# Nanobody substitutions against UDP-glucose 4-epimerase

Target, UDP-glucose 4-epimerase: MKRLSSTPKALEVVTMLEDKFGRLMFYQAGGCCEGTQPQCFEEGGFYLRTGDVCIGQIKDFKFWIDKDLFEYWKFSHFELDVVDGFGPGGFSLETPYGKTFKVNYTLFSPDELDQLEPISRFGED

Starting nanobody, numbered sequentially along the chain: EVQLVESGGGVVQPGGSLRLSCAASGFTSSIRFDYWYRQAAGIERELIASIAIDAGGNYVDSVKGRFTISRDNSENTMYLQMNSLRAEDTGLYYCTAGVRVRGEYGFYYIQYYWGQGTLVTVSS

Computed backbone of the complex, before any changes:
């Protein structure tokens, strides 16, 4: 059972960004509230902390979650999506192209929880 | 030293126009992204326009059709043309520039710089 998926729309934007910048990475910052959005950087363009969690990949690009945030979200499936327009601000790579990445969250069922793929942690694996 | 300096702010009547400039100096690489933000009193800073070296301008709905972002690469300057100004446009306007830099071990990242802001007042 994967923890991460993407919509076709999000994959199109990721492909466009890959064509422009090469390898990418995703990062979901800390905080307990729905107002926090994922950001997209060039690989190595965001400073990861020891213990930050990789929950999977989009087109072989790792999706990272703040280590403290993961304790809140470890029971939820993340679907990377994208909408038109500006997000809440920030320097995510999609923003100058009129796009805003977002995540659709769904709780895993008990059966799905038993089948989850393992995570890895930055600086520990 | 890398600097961004905004200019062109001032006092204008509703319906008037202003052209803001953001002059960049000290950069050794091409600016990939330029942004305009604004901040009204008591409100969080709001992204209002962006332009990339390889894409046209994008705008929030509240300024679309009235504001135009542009770049003069030969002068290393970004502009915001503001037409049909309204009282709601009053605020401090900041430019931001993103430059792609090469980090250690071959990584690339975008390093961002901010100006100090230029004040726009639209008063009746």

All structures and outcomes here are computed predictions about the binding interface, not measurements.

## 1. Y109→R/Y112→I

With the starting nanobody as template, what does Y109→R/Y112→I in CDR3 do?

Prediction: The modelled interface deteriorates sharply. In the template, Y109 rests on target G45 and Y112 on target F91. Without these two rings, the model cannot place the binder reliably, though this design does not separate their contributions.

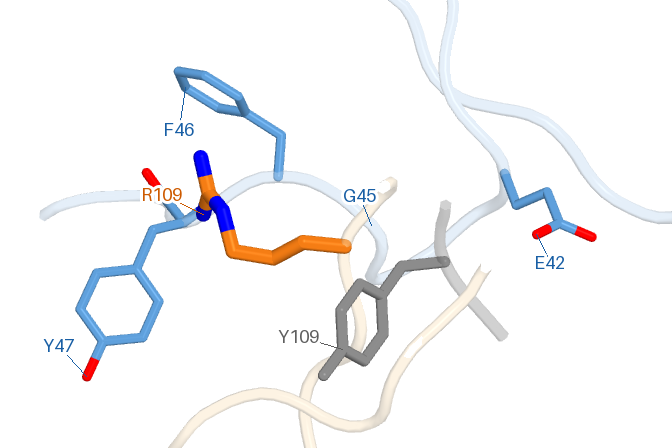
Y109→R near target E42, G45, F46 and Y47, with the old side chain gray, the new one orange and target residues blue. Each close-up shows one of several predicted models, with close polar atoms joined by dashes; a bond that most other predictions lack is treated as absent in the text.

## 2. A55→M/R100→Q

How does the template respond to A55→M/R100→Q, in CDR2 and CDR3?

Prediction: Binding becomes much less likely, by the model. Binder A55 touches target Y97, while binder R100 forms a salt bridge with target E42 and a hydrogen bond to the backbone of target F21. No dependable pose remains. Either glutamine's lack of charge or methionine's bulk could be responsible.

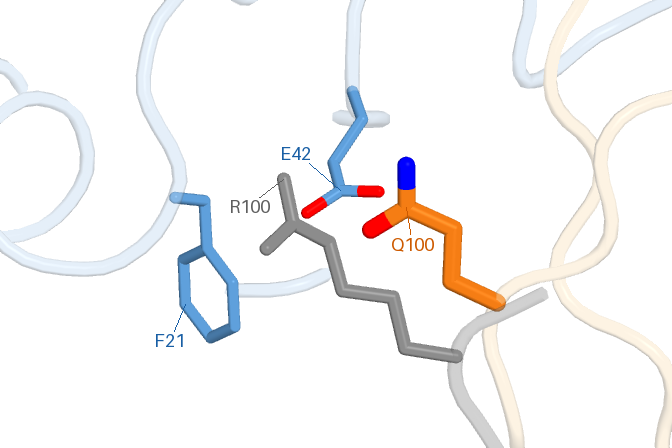
R100→Q beside target F21 and E42.

## 3. F33→M/Y35→R

What follows from F33→M/Y35→R in CDR1?

Prediction: The pair is predicted to be very harmful. Binder F33 lies against target F21, P96 and Y97, and binder Y35 against target F91 and P96. The new design's position is uncertain, perhaps because flexible side chains, one charged, suit this ring-rich surface poorly.

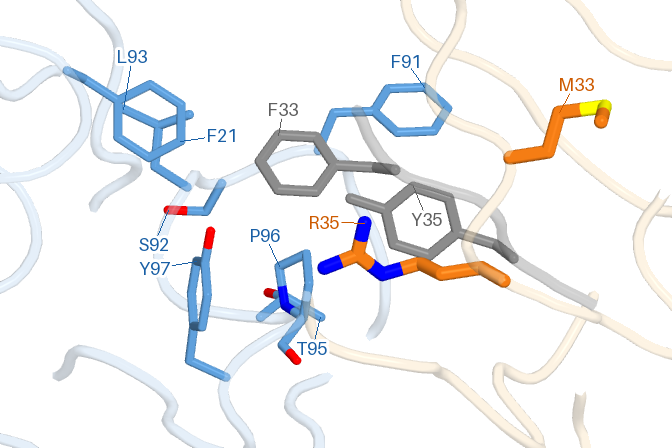
F33→M/Y35→R laid onto the template's pose, near target F21, F91, P96 and Y97.

## 4. N58→D/Y59→N

What is the effect of N58→D/Y59→N in CDR2?

Prediction: By the model, this design is far less likely to bind. Binder N58 meets target F86 and G98 and hydrogen-bonds to the backbone of target P96; binder Y59 only grazes target F86. Aspartate lacks asparagine's hydrogen-bond donor, which may explain why no clear pose emerges, although Y59→N could contribute.

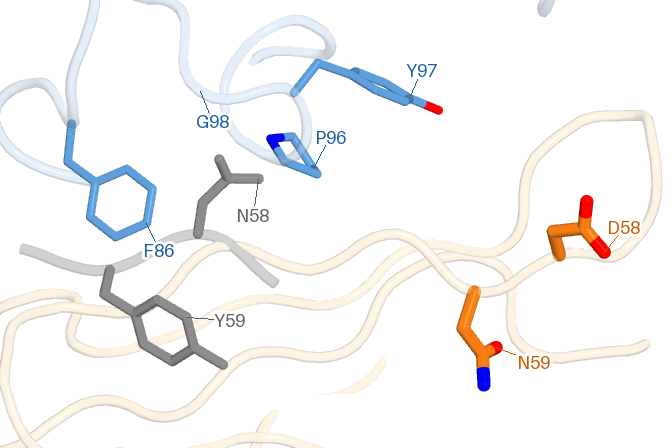
N58→D/Y59→N overlaid on the template's pose, with target F86, P96, Y97 and G98.

## 5. F33→E

How does the single CDR1 substitution F33→E fare?

Prediction: The modelled interface deteriorates greatly. Phenylalanine's contacts with target F21, P96 and Y97 give way to an unresolved arrangement. Burying a negative charge among these largely nonpolar rings is probably costly.

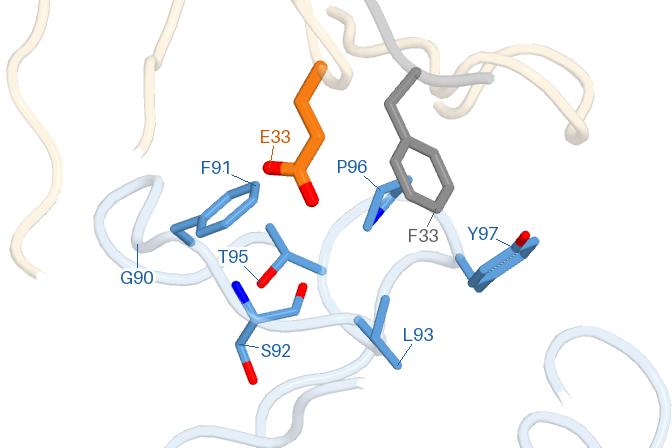
F33→E near target F91, L93, P96 and Y97.

## 6. Y112→I

What happens with Y112→I alone?

Prediction: It is predicted to be very harmful. This CDR3 tyrosine leans on target F91, and replacing it is enough to unsettle the pose, even with binder Y109 intact. Isoleucine is hydrophobic too, so the ring's shape, reach or hydroxyl seems to matter.

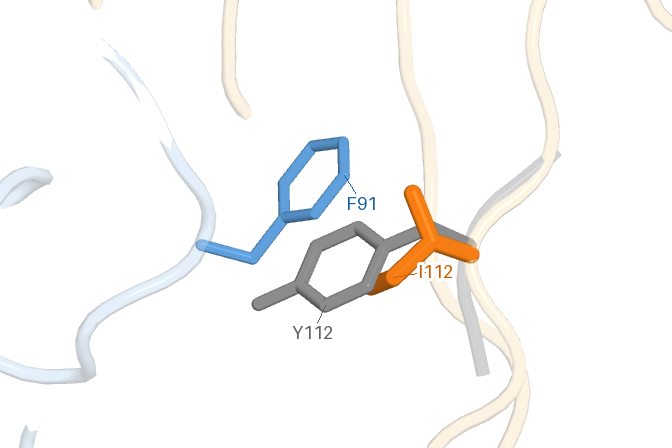
Y112→I superimposed on the template's pose, beside target F91.

## 7. R32→P

What does R32→P do in CDR1?

Prediction: The model makes binding much less likely. Arginine lies against target F21, whereas the proline design has no trustworthy placement. Proline may be too short to preserve that contact, or may distort the loop.

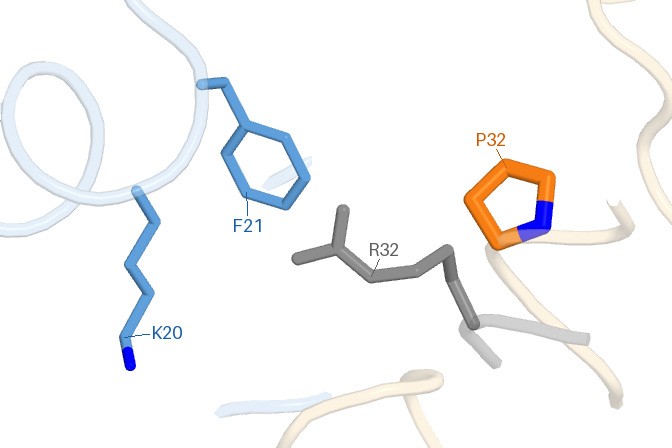
R32→P beside target K20 and F21.

## 8. I110→M

How does I110→M in CDR3 compare with the template?

Prediction: The modelled interface improves, and this design becomes the template. Both side chains only brush target E42 and L93, so the local contacts do not explain the gain. Elsewhere, binder S50 now touches target P96, possibly reflecting a small adjustment in fit.

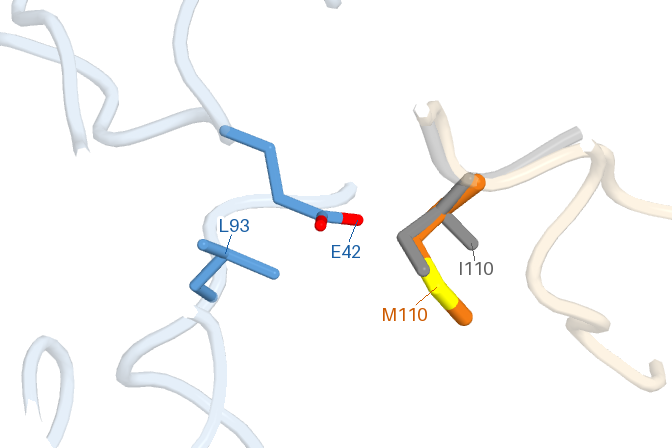
I110→M beside target E42 and L93.

## 9. R100→S/F107→T

With M110 carried forward, what comes of R100→S/F107→T in CDR3?

Prediction: Together they are predicted to be highly harmful. In the template, R100 pairs with target E42 and hydrogen-bonds to the backbone of target F21, while binder F107 covers target G44. The short, neutral replacements yield no reliable pose, plausibly through lost charge, lost packing or both.

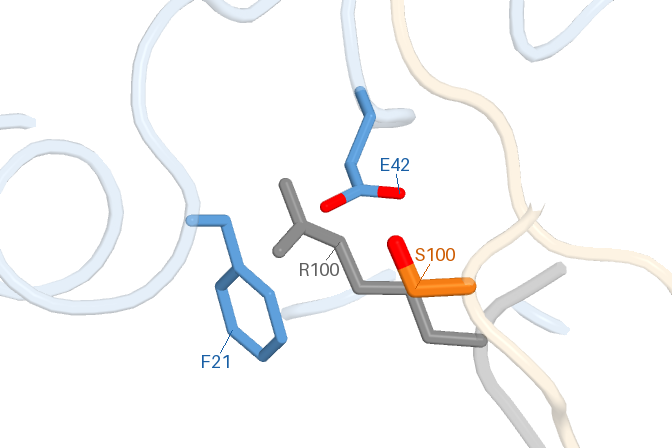
R100→S near target F21 and E42.

## 10. R32→Y

What is the effect of R32→Y in CDR1?

Prediction: It is predicted to be harmless but no real help, so the template keeps R32. Tyrosine sits against target F21 as arginine does, suggesting that packing matters more here than positive charge.

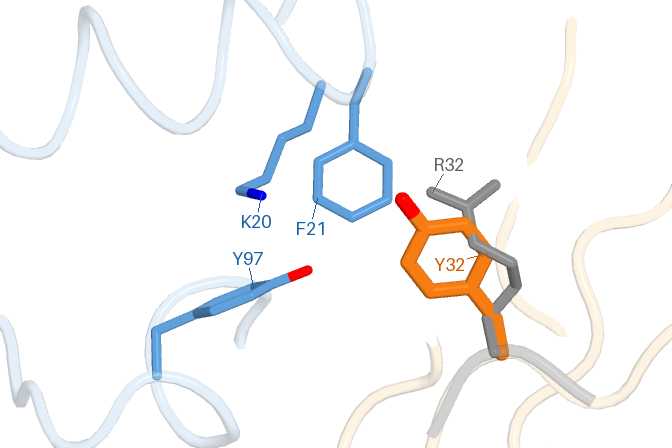
R32→Y near target K20, F21 and Y97.

## 11. R32→G

How does R32→G fare at the same position?

Prediction: The modelled interface deteriorates severely. Glycine has no side chain to offer target F21, and the binder's placement becomes doubtful. Alongside proline and tyrosine, this points to a need for a sizeable side chain, though backbone effects remain possible.

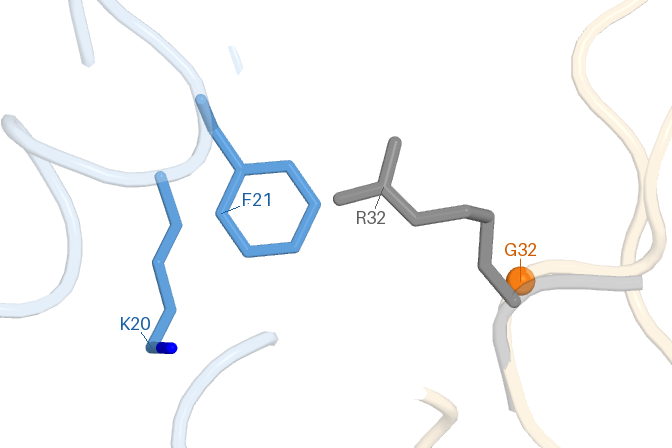
R32→G laid onto the template's pose, with target K20 and F21.

## 12. Y108→S

What follows from Y108→S in CDR3?

Prediction: This design is much less likely to bind, by the model. The tyrosine only skims target E42, E43 and G45, yet serine leaves no convincing pose. Such light contacts do not explain the result; the ring might support the loop's shape.

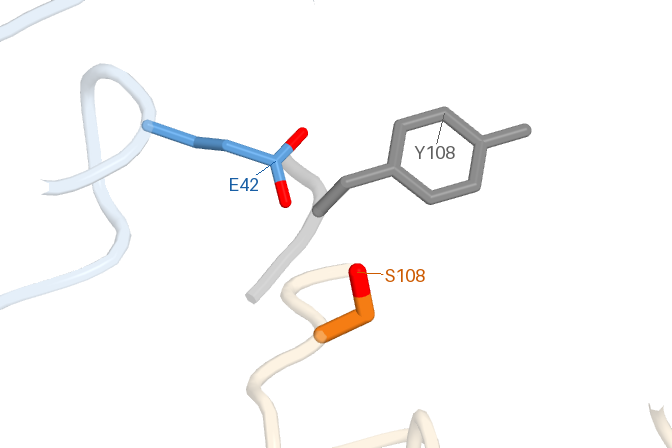
Y108→S overlaid on the template's pose, beside target E42.

## 13. F33→N

How does the template respond to F33→N in CDR1?

Prediction: The substitution is predicted to be very harmful. Binder F33 now nestles among target F21, L93, P96 and Y97, and with asparagine the model finds no secure fit. Since neutral asparagine and charged glutamate fare alike, losing the nonpolar ring is the likely common cause.

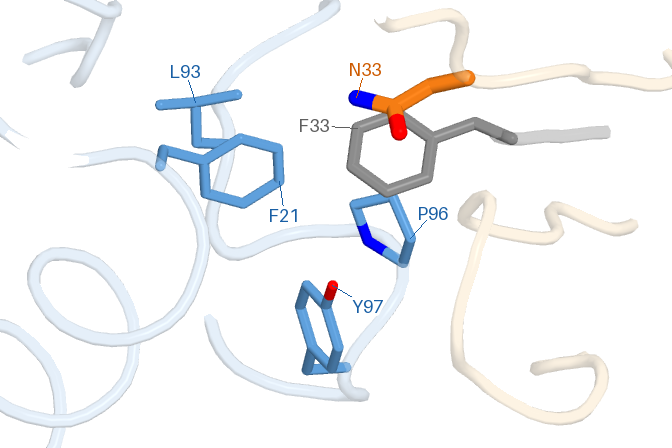
F33→N among target F21, L93, P96 and Y97.

## 14. S30→E/A52→P

What happens with S30→E/A52→P, in CDR1 and CDR2?

Prediction: The pair is predicted to be helpful, and both substitutions join the template. Neither serine nor glutamate at binder position 30 makes steady target contact. At position 52, alanine touches target Y97, while proline also reaches target P96. That added packing may drive the gain, but neither substitution is tested alone.

Elsewhere, binder Y37 and S50 gain hydrogen bonds to the target backbone at G89 and P96, respectively, and binder L47 meets target G89. Binder R100 loses its hydrogen bond to the backbone of target F21.

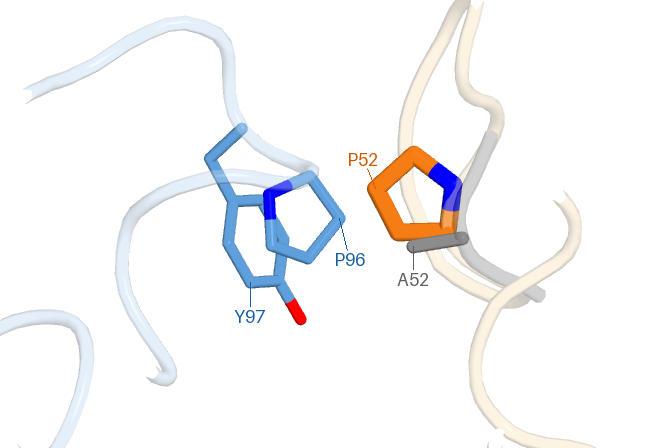
A52→P beside target P96 and Y97.

## 15. Y35→V/Y112→G

What does Y35→V/Y112→G, in CDR1 and CDR3, do to this template?

Prediction: The modelled interface deteriorates greatly, and the binder adopts a different pose. Binder Y35 contacts target F91 and P96, but valine keeps only P96. Binder Y112 presses on target F91 and hydrogen-bonds to its backbone, whereas glycine merely brushes target G89, G90 and F91. Reduced packing around F91 is a plausible cause.

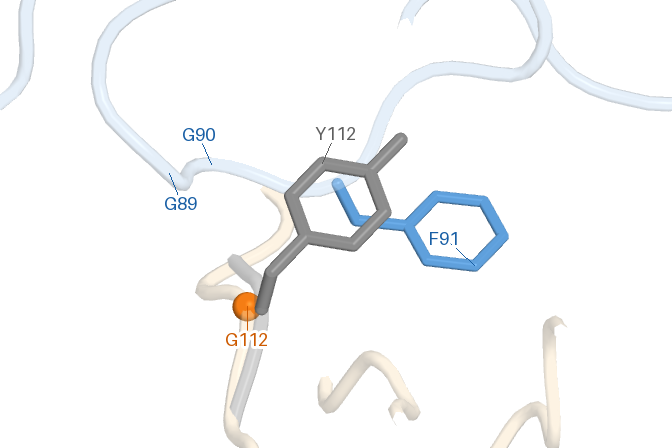
Y112→G near target G89, G90 and F91, with the template laid onto the new pose.

## 16. R100→N

How does R100→N in CDR3 fare?

Prediction: By the model, binding is far less likely. Arginine both lies against target E42 and forms a salt bridge with it; shorter, neutral asparagine gives no dependable pose. This single substitution suggests that reach and charge matter, consistent with the earlier glutamine and serine designs.

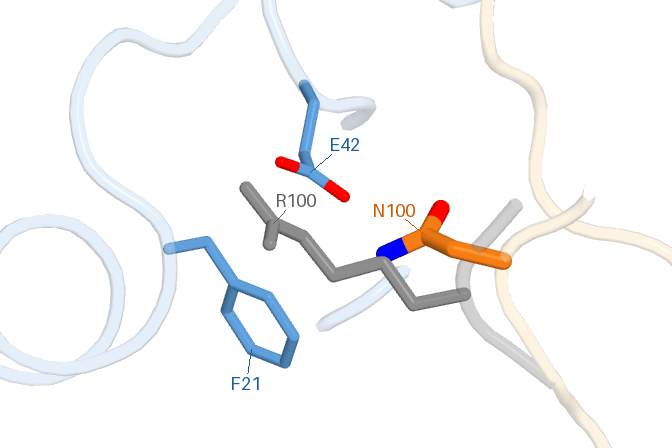
R100→N superimposed on the template's pose, near target F21 and E42.

## 17. D54→Y

What comes of D54→Y in CDR2?

Prediction: It is predicted to be highly harmful. Aspartate forms a salt bridge with target K20 and a hydrogen bond with target Y97. Tyrosine leaves the placement uncertain, probably because a bulky, neutral ring cannot reproduce that pairing.

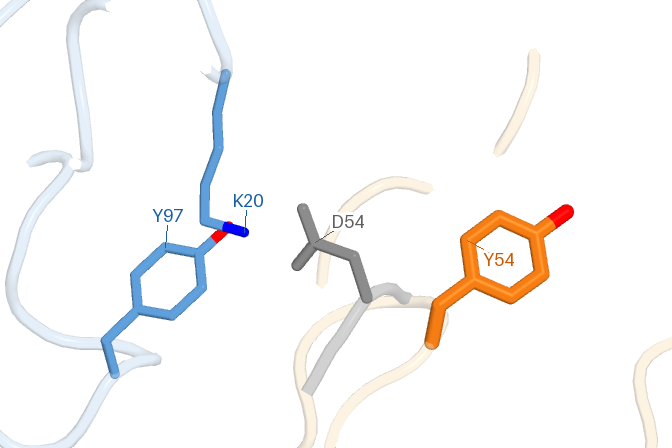
D54→Y laid onto the template's pose, beside target K20 and Y97.

## 18. P52→F

What is the effect of P52→F in CDR2?

Prediction: The modelled interface deteriorates sharply. Proline tucks against target P96 and Y97, but phenylalanine produces no reliable arrangement. Since alanine and proline both fit, the site may be too tight for a large ring.

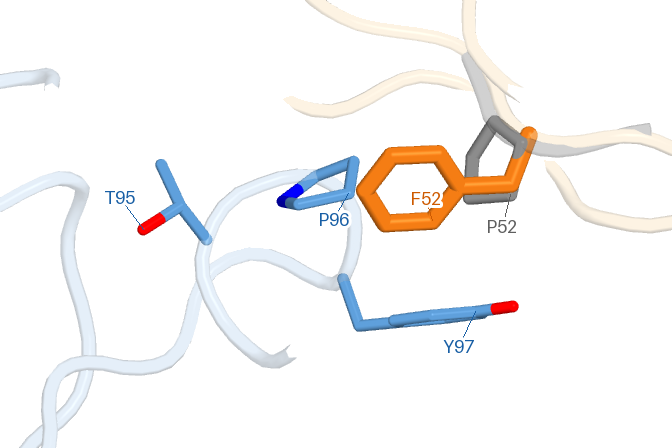
P52→F overlaid on the template's pose, near target T95, P96 and Y97.

## The resulting design

The best design carries S30→E/A52→P/I110→M. By the model, it is far more likely to bind than the starting nanobody, and its interface is predicted with confidence.

Final sequence: EVQLVESGGGVVQPGGSLRLSCAASGFTSEIRFDYWYRQAAGIERELIASIPIDAGGNYVDSVKGRFTISRDNSENTMYLQMNSLRAEDTGLYYCTAGVRVRGEYGFYYMQYYWGQGTLVTVSS

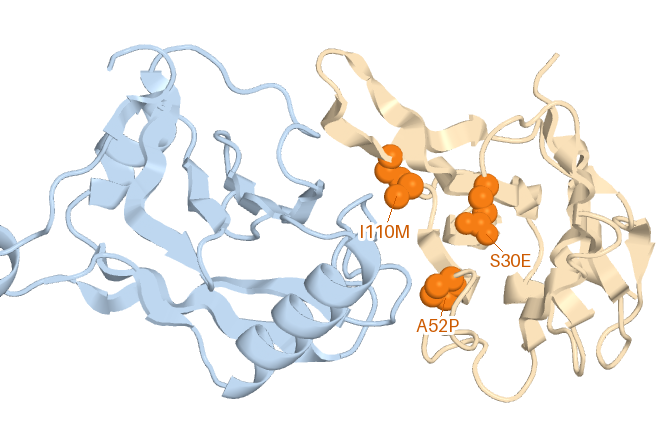
The whole final complex, with the target pale blue, the binder pale orange and the S30→E/A52→P/I110→M side chains as orange spheres.

## What this target wants

The predictions favor aromatic binder residues against the target's nonpolar rings: F33 against target F21, P96 and Y97, and Y35 and Y112 around target F91, joined by framework Y37 and W114. They also favor a sizeable side chain at binder position 32, a compact one at 52, tyrosine over serine at 108 and methionine over isoleucine at 110.

Around this core, they favor complementary charges, with binder D54 facing target K20 and binder R100 facing target E42, plus hydrogen bonds from binder S50 and N58 to the backbone of target P96. In the binder, they disfavor polar replacements at 33, glycine or proline at 32, bulk at 52, removing the ring at 112 and giving up either salt bridge.